The target is a nucleoside diphosphate kinase regulator from Hypericibacter. Its binding site is a mostly helical surface that combines nonpolar side chains with several charged ones.

Target sequence: MGPIESPKPLPRIRIEKRDYEQLDLLVGSAAKHQNGEVLDYLVGELIRAEIVEDGGLPVSVVGMGSRVRFRDEGSGAVRIVTLVFPAEKSRHPDGVSILTPVGAALIGLSEGQSIAYRGADARTRRITVTRVWPRG

Starting design, an 88-residue minibinder: MSEEEMKRLEKELREGMILLKYKIGKQMGDSPNGEEMVEKLRSNEENKEKLLKVVKEILKELGNNPEKYKEIIEILKKAIKILEKMSQ

The two are predicted to dock like this:
């Protein structure tokens, strides 16, 4: 099942070519070991993404390794996380894996953009990215 | 063919290739055959002539069990059509 449909248009997402290549490898290898809505969702995002050349991703766009502040629009809660590949999670106390509902929802969003996704509790959530820091 | 049509076909091909690799991995799992197919697709994506050959080889092999691989076969056939059109 792909991204949660909503009356609002899906936000434009951009993914840097090097991240896209790693994510392509990841979804291919994870497909045999993971049953899940999250992987289907991530594949849908990769399909619709605009691919930008290495070095061309604005700092305001969430990439792999970005530190991201976002707000849950339903609860008002604000979180700051680092978006990571699964293998990197142990090195990042604030890491959120790309293979989680919120992680897959964040990739490629720009500051100010919102997206709806289905959380692990099966509830539809909407988040807004409020700040992006590149990892460097 | 127009530049706009070629750009659209390239986008459709890219979308097809990620979906193809994902579906093969999901359905064929740990089989060495499935892993080989994904690797051949990945290593040849930048050469449309070689990619067309690879996609045709995979279609021939999976076509031996068409009910089992129906969805994958449909993606393969679409990719062949796109690749042949791009060679004009």
């Amino acid at each position: 099942m792909g991204p949660i449909e909503s009356p609002k248009p899906l936000p434009r997402i951009r993914i840097e070519k090097r991240d896209y290549e790693q994510l392509d490898l990841l979804v291919g290898s994870a497909a045999k070991h993971q049953n899940g809505e999250v992987l289907d969702y991530l594949v849908g995002e990769l399909i619709r993404a605009e691919i930008v050349e290495d070095g061309g991703l604005p700092v305001s766009v969430v990439g792999m390794g970005s530190r991201v502040r976002f707000r849950d629009e339903g609860s008002g809660a604000v979180r700051i996380v680092t978006l990571v590949f699964p293998a990197e999670k142990s090195r990042h106390p604030d890491g959120v894996s790309i293979l989680t509902p919120v992680g897959a929802a964040l990739i490629g969003l720009s500051e100010g953009q919102s997206i709806a996704y289905r959380g692990a509790d099966a509830r539809t959530r909407r988040i807004t990215v409020t700040r992006v820091w590149p990892r460097g | 063919m127009s530049e706009e049509e070629m750009k659209r076909l390239e986008k459709e091909l890219r979308e097809g290739m990620i979906l193809l690799k994902y579906k093969i991995g999901k359905q064929m799992g740990d089989s060495p055959n499935g892993e080989e197919m994904v690797e051949k697709l990945r290593s040849n994506e930048e050469n449309k002539e070689k990619l067309l050959k690879v996609v045709k080889e995979i279609l021939k092999e999976l076509g031996n069990n068409p009910e089992k691989y129906k969805e994958i076969i449909e993606i393969l056939k679409k990719a062949i059509k796109i690749l042949e059109k791009m060679s004009q």

The site includes the target's Tyr20, Val27, Ala31, Leu39, Val43, Leu46 and Ile47, along with the charged Asp24, Lys32 and Asp40. The binder meets it mainly through its first helix. All structures and binding outcomes described here are computed predictions, not measurements. Each variant is made from, and compared with, the best design so far, called the reference.

## Variant 1: G25W

With G25W, predicted binding deteriorates relative to the starting design, which remains the reference. Gly25, in the binder's first helix, only grazes the target's Gly28, Ala31 and Lys32. Tryptophan rests against these residues and Ser29, and hydrogen-bonds to the Gly28 backbone. The added contacts do not explain the decline.

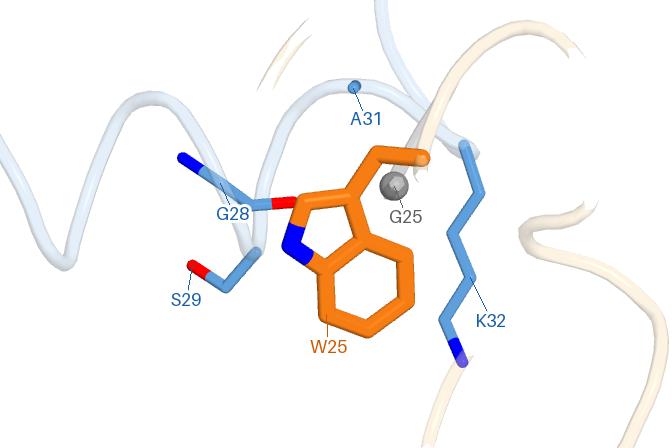
G25W is shown with the old side chain in gray, the new one in orange, and target residues Gly28, Ser29, Ala31 and Lys32 in blue. Only one of the repeated predictions is pictured each time, with dashes for its possible hydrogen bonds; some don't hold up in repeat predictions, and the text doesn't count them.

## Variant 2: D30R

Provided D30R is present, the binder's hold is expected to stay about the same. Asp30, in the loop after the first helix, forms a salt bridge with the target's Lys32, whereas arginine only brushes Lys32 and His33. The binder's Glu35 also loses its bridge to Lys32, suggesting that these charge pairs contribute little. The change is not kept.

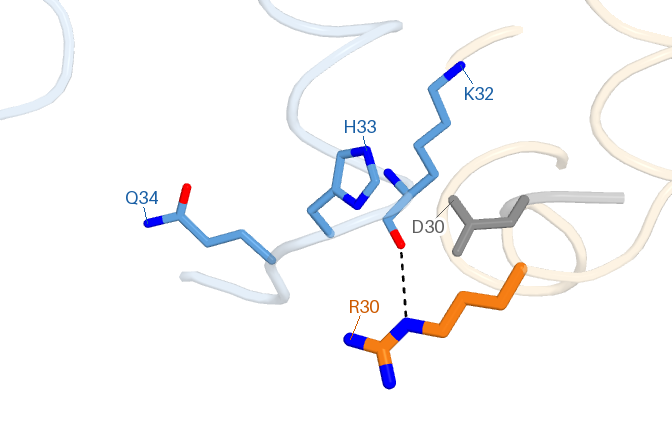
D30R is shown beside target residues Lys32, His33 and Gln34.

## Variant 3: I18E+G25Q

Relative to the reference, I18E+G25Q is predicted to bind far worse and is discarded. The binder's Ile18 lies against the target's Tyr20, Asp24, Leu46 and Ile47, but the variant cannot be placed reliably. A carboxylate among nonpolar side chains and next to Asp24 is a plausible cause, although its effect cannot be separated from that of Gln25.

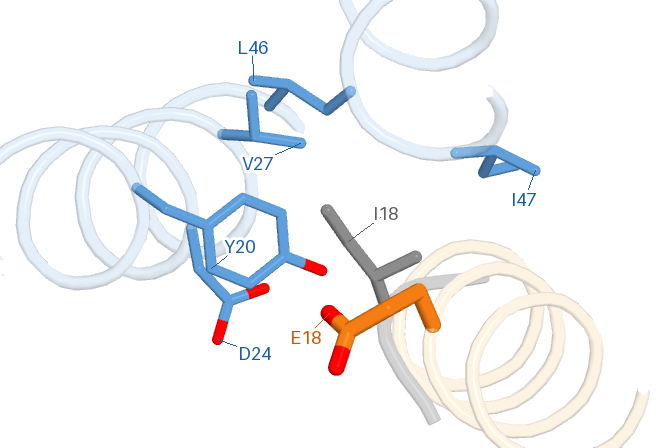
I18E is shown among target residues Tyr20, Asp24, Val27, Leu46 and Ile47.

## Variant 4: Y22N

Once Y22N is made, the modelled interaction is severely undermined, and the reference stands. Tyr22, in the binder's first helix, covers the target's Val27, Ala31, Leu39 and Val43 and hydrogen-bonds to Asp40. With asparagine, no dependable binding arrangement emerges. The short, polar side chain probably cannot fill the space occupied by the ring.

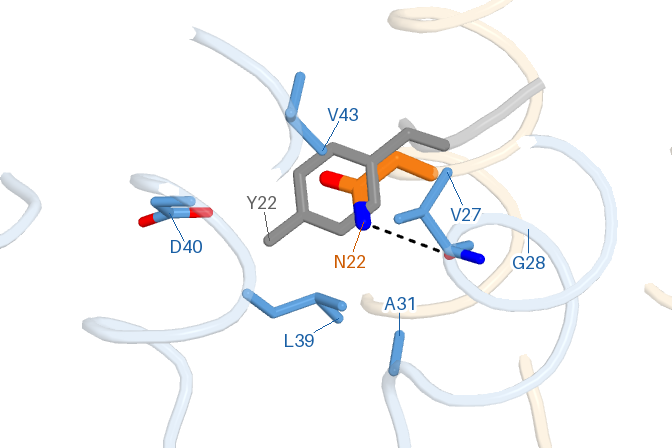
Y22N is shown with target residues Val27, Ala31, Leu39, Asp40 and Val43.

## Variant 5: K21N

K21N leaves predicted binding essentially as it is and is not adopted. Lys21, in the binder's first helix, forms a salt bridge with the target's Asp24, while asparagine makes no lasting contact. The bridge appears dispensable, perhaps because water competes effectively for both charges.

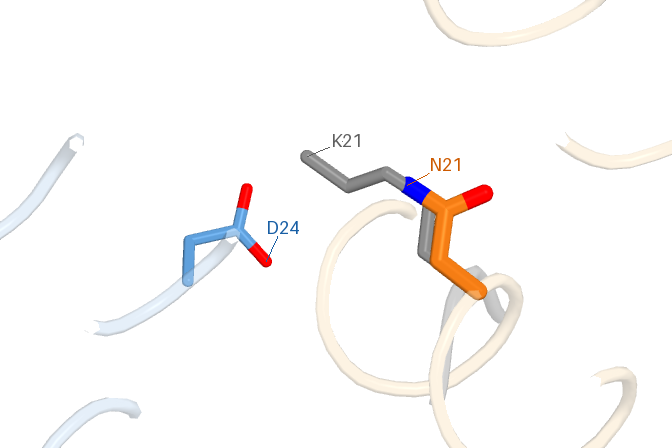
K21N is shown opposite the target's Asp24.

## Variant 6: G25L

With G25L, computed binding persists roughly unchanged, so the binder keeps Gly25. Leucine turns the glancing contact of glycine into packing against the target's Gly28 and Lys32. The position thus has room for a side chain, but extra nonpolar contact brings no evident benefit.

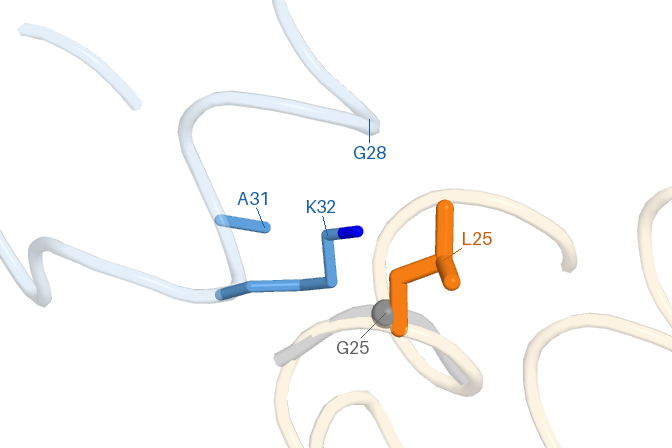
G25L is shown near target residues Gly28, Ala31 and Lys32.

## Variant 7: I18L

With I18L present, the binder's hold is predicted to tighten, and this variant becomes the reference. Isoleucine contacts the target's Tyr20, Asp24, Leu46 and Ile47, whereas leucine settles against only Asp24 and Leu46, so broader contact is not the explanation. Leucine branches farther from the backbone and generally suits helices better, which may help while keeping the position nonpolar.

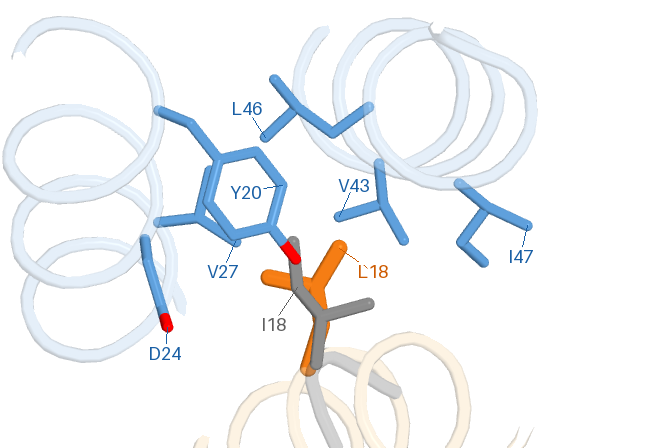
I18L is shown among target residues Tyr20, Asp24, Val27, Val43, Leu46 and Ile47.

## Variant 8: D30N

Relative to the reference, D30N is expected to bind about the same and is not retained. The binder's Asp30 now leans on the target's Lys32 without a salt bridge, and asparagine makes only marginal contact there. As with D30R, a negative charge at this loop position seems unnecessary.

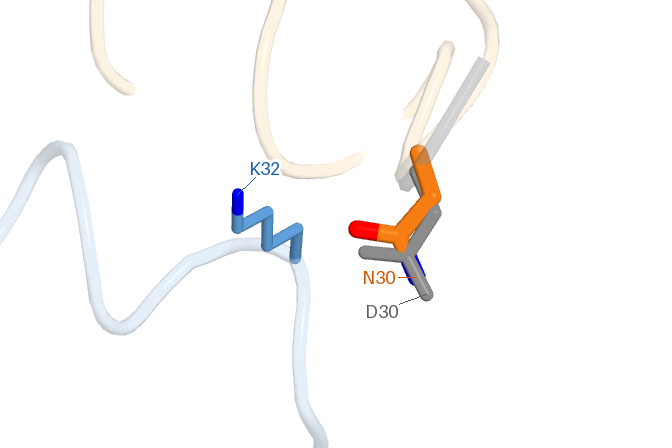
D30N is shown next to the target's Lys32.

## Variant 9: K21E+Y22N

Once K21E+Y22N is introduced, the predicted interaction is greatly weakened, and the pair is dropped. In the reference, the binder's Lys21 pairs with the target's Asp24, and its Tyr22 spans the nonpolar patch to reach Asp40. The variant has no trustworthy placement. Y22N was already very damaging alone and may suffice as the cause, though Glu21 could also repel Asp24.

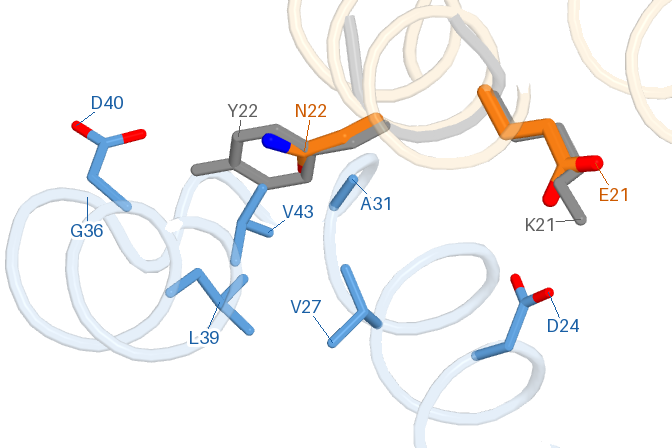
K21E+Y22N is laid onto the earlier design's pose, with target residues including Asp24, Val27, Leu39, Asp40 and Val43.

## Variant 10: L19I

The computed effect of L19I is to weaken binding sharply, so Leu19 stays in the binder's first helix. Both side chains contact the target's Ile47. Nearby, the binder's Leu18 gains contact with Val43 and Ile47, while its Tyr22 loses a hydrogen bond to the Asp40 backbone. Branching close to the backbone may shift how the helix sits, but these modest differences do not fully explain so large a loss.

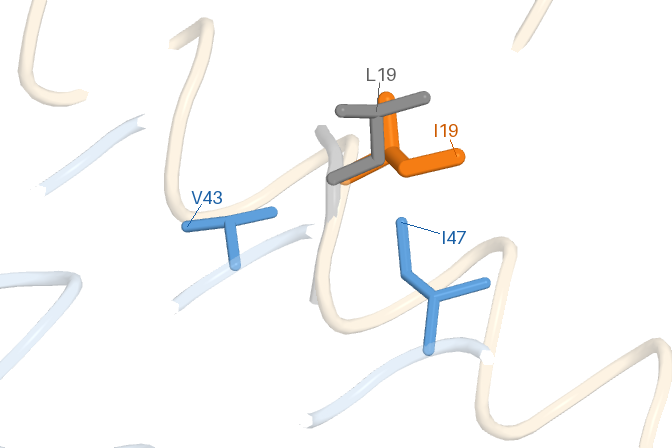
L19I is shown with target residues Val43 and Ile47.

## Variant 11: E15Y+G29N

With E15Y+G29N, predicted binding deteriorates greatly, and neither change is kept. Tyrosine at position 15 of the binder's first helix lies against the target's Ile47, as glutamate does. In the binder's loop, Asn29 meets the target's Lys32 more fully than glycine does. These contacts offer no clear cause, and neither change can be blamed individually.

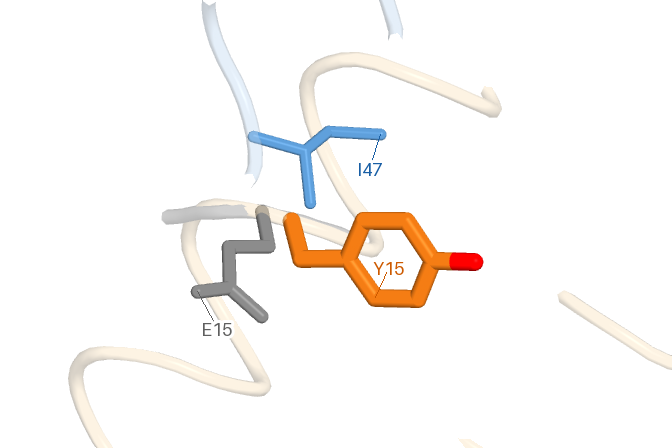
E15Y is shown beside the target's Ile47.

## Variant 12: E15Q

Provided E15Q is present, the modelled hold on the target tightens. Glutamine keeps the contact with the target's Ile47 and adds a hydrogen bond to its backbone. The binder's Arg14 also recovers hydrogen bonds seen in the starting design, to Tyr20 and the backbones of Leu46 and Ile47. An amide can donate a hydrogen bond to a backbone carbonyl, as a carboxylate cannot, which plausibly explains the gain. The reference now carries E15Q+I18L.

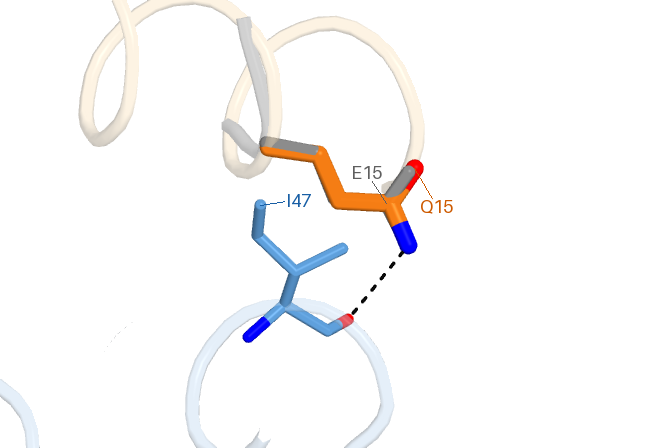
E15Q is shown with the target's Ile47.

## Variant 13: R14K+Q15M

Relative to the reference, R14K+Q15M is predicted to bind much worse and is set aside. The binder's Arg14 lies against the target's Tyr20 and Ile51 and hydrogen-bonds to Tyr20 and the backbones of Leu46, Ile47 and Ala49. Lysine retains only the Tyr20 packing, and Met15 touches Ile47 without a hydrogen bond. Positive charge and nonpolar contact apparently cannot replace this network, although the share of each change is unknown.

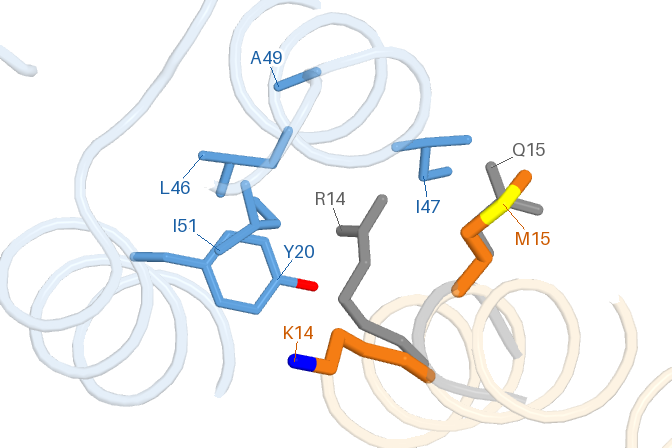
R14K+Q15M is shown with target residues Tyr20, Leu46, Ile47, Ala49 and Ile51.

## Variant 14: R14Y+Y22E

Once R14Y+Y22E is made, the computed interaction is badly undermined, and the reference is retained. The variant's position on the target is too uncertain to assign contacts. The binder gives up both the guanidinium group of Arg14 and the ring of Tyr22, and Glu22 would bring negative charge near the target's Asp40. Either change could be responsible.

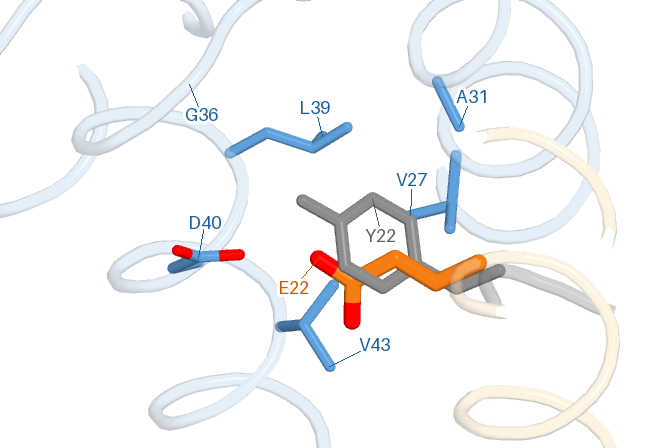
Y22E is shown with target residues Val27, Ala31, Leu39, Asp40 and Val43.

## Variant 15: Y22H

Y22H weakens predicted binding by a wide margin and is not carried forward. Histidine still contacts the target's Leu39 and Val43 and hydrogen-bonds to Asp40, but lacks tyrosine's contact with Ala31 and its bond to the Asp40 backbone. The binder's Arg14 also loses its bond to the Ile47 backbone. Together with Y22N, this suggests that the patch needs the size and reach of tyrosine.

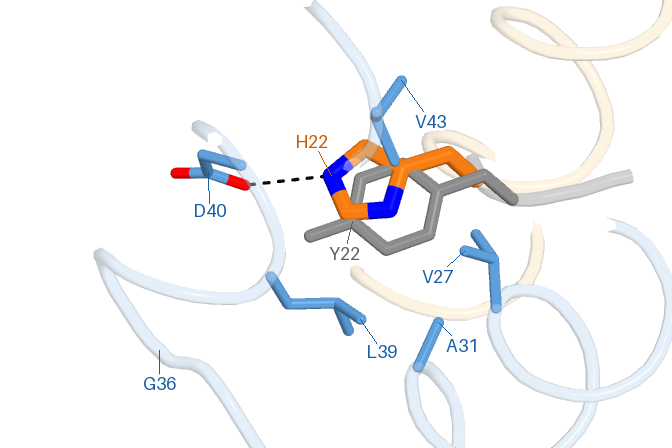
Y22H is shown among target residues Val27, Ala31, Leu39, Asp40 and Val43.

## Variant 16: K26N

With K26N, modelled binding deteriorates steeply, so the binder keeps Lys26. This first-helix lysine forms a salt bridge with the target's Asp40, whereas asparagine hydrogen-bonds to the Ala31 backbone. The binder's Arg14 also loses its bonds to the Ile47 and Ala49 backbones. The bridge may therefore help to position the whole helix.

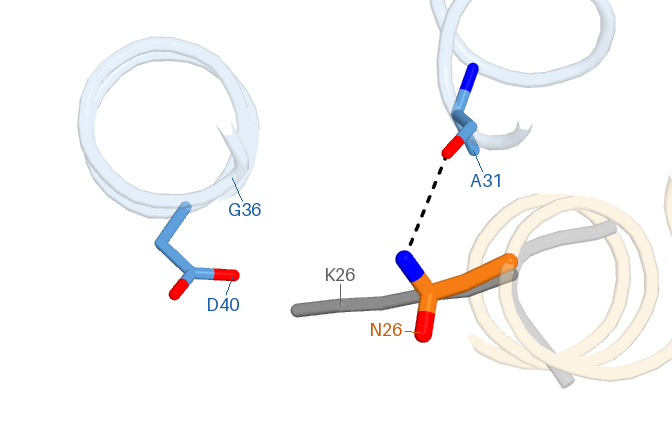
K26N is shown near target residues Ala31, Gly36 and Asp40.

## Variant 17: G25N+D30N

With G25N+D30N present, the binder's hold is expected to tighten, and both changes are kept. Where Gly25 and Asp30 make only faint contact, Asn25 rests against the target's Gly28 and Lys32, and Asn30 hydrogen-bonds to the Lys32 backbone. The binder's Leu18 gains contact with Tyr20, while its Tyr22 loses the bond to the Asp40 backbone. D30N alone was neutral in an earlier reference and G25N is untested alone, so the gain is assigned to the pair.

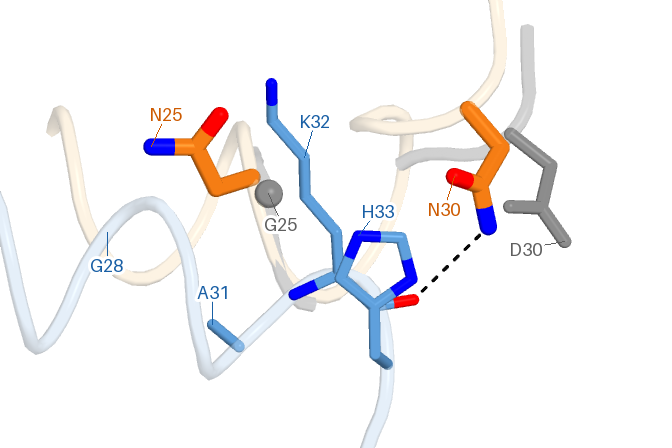
G25N+D30N is shown with target residues Gly28, Ala31, Lys32 and His33.

## Final design and target preferences

The best design carries E15Q+I18L+G25N+D30N. It is predicted to bind far better than the starting design, and its interface is modelled with confidence.

Final sequence: MSEEEMKRLEKELRQGMLLLKYKINKQMGNSPNGEEMVEKLRSNEENKEKLLKVVKEILKELGNNPEKYKEIIEILKKAIKILEKMSQ

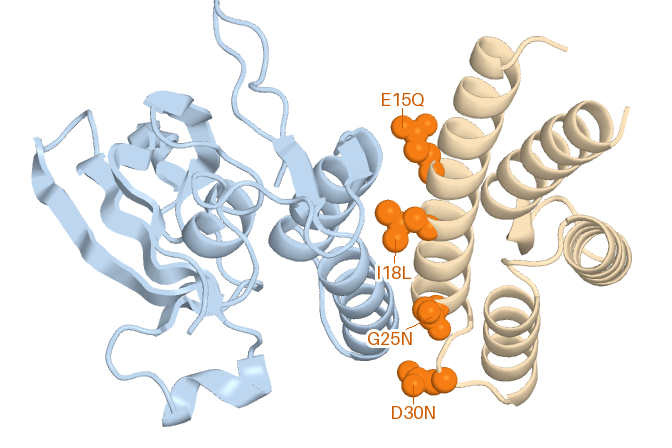
The final complex is shown with the target in pale blue, the binder in pale orange, and the side chains that differ from the start as orange spheres.

The predictions favor a binder helix with a nonpolar center and polar anchors on either side. In the center, Leu18 and Leu19 meet the target around Leu46 and Ile47, while the large ring of Tyr22 covers the target's Val27, Ala31, Leu39 and Val43. On one side, the binder's Arg14 and Gln15 donate hydrogen bonds to the target backbone around Ile47. On the other, its positively charged Lys26 pairs with Asp40. Asparagines at binder positions 25 and 30 are favored together near the target's Lys32, whereas the salt bridges of the binder's Lys21 and Asp30 appear optional.

In the binder, the predictions disfavor smaller polar residues at position 22, isoleucine at 19, tryptophan at 25 and asparagine at 26. They also caution against replacing Arg14 or placing acidic residues opposite the target's Asp24 and Asp40, although that evidence comes only from combined changes.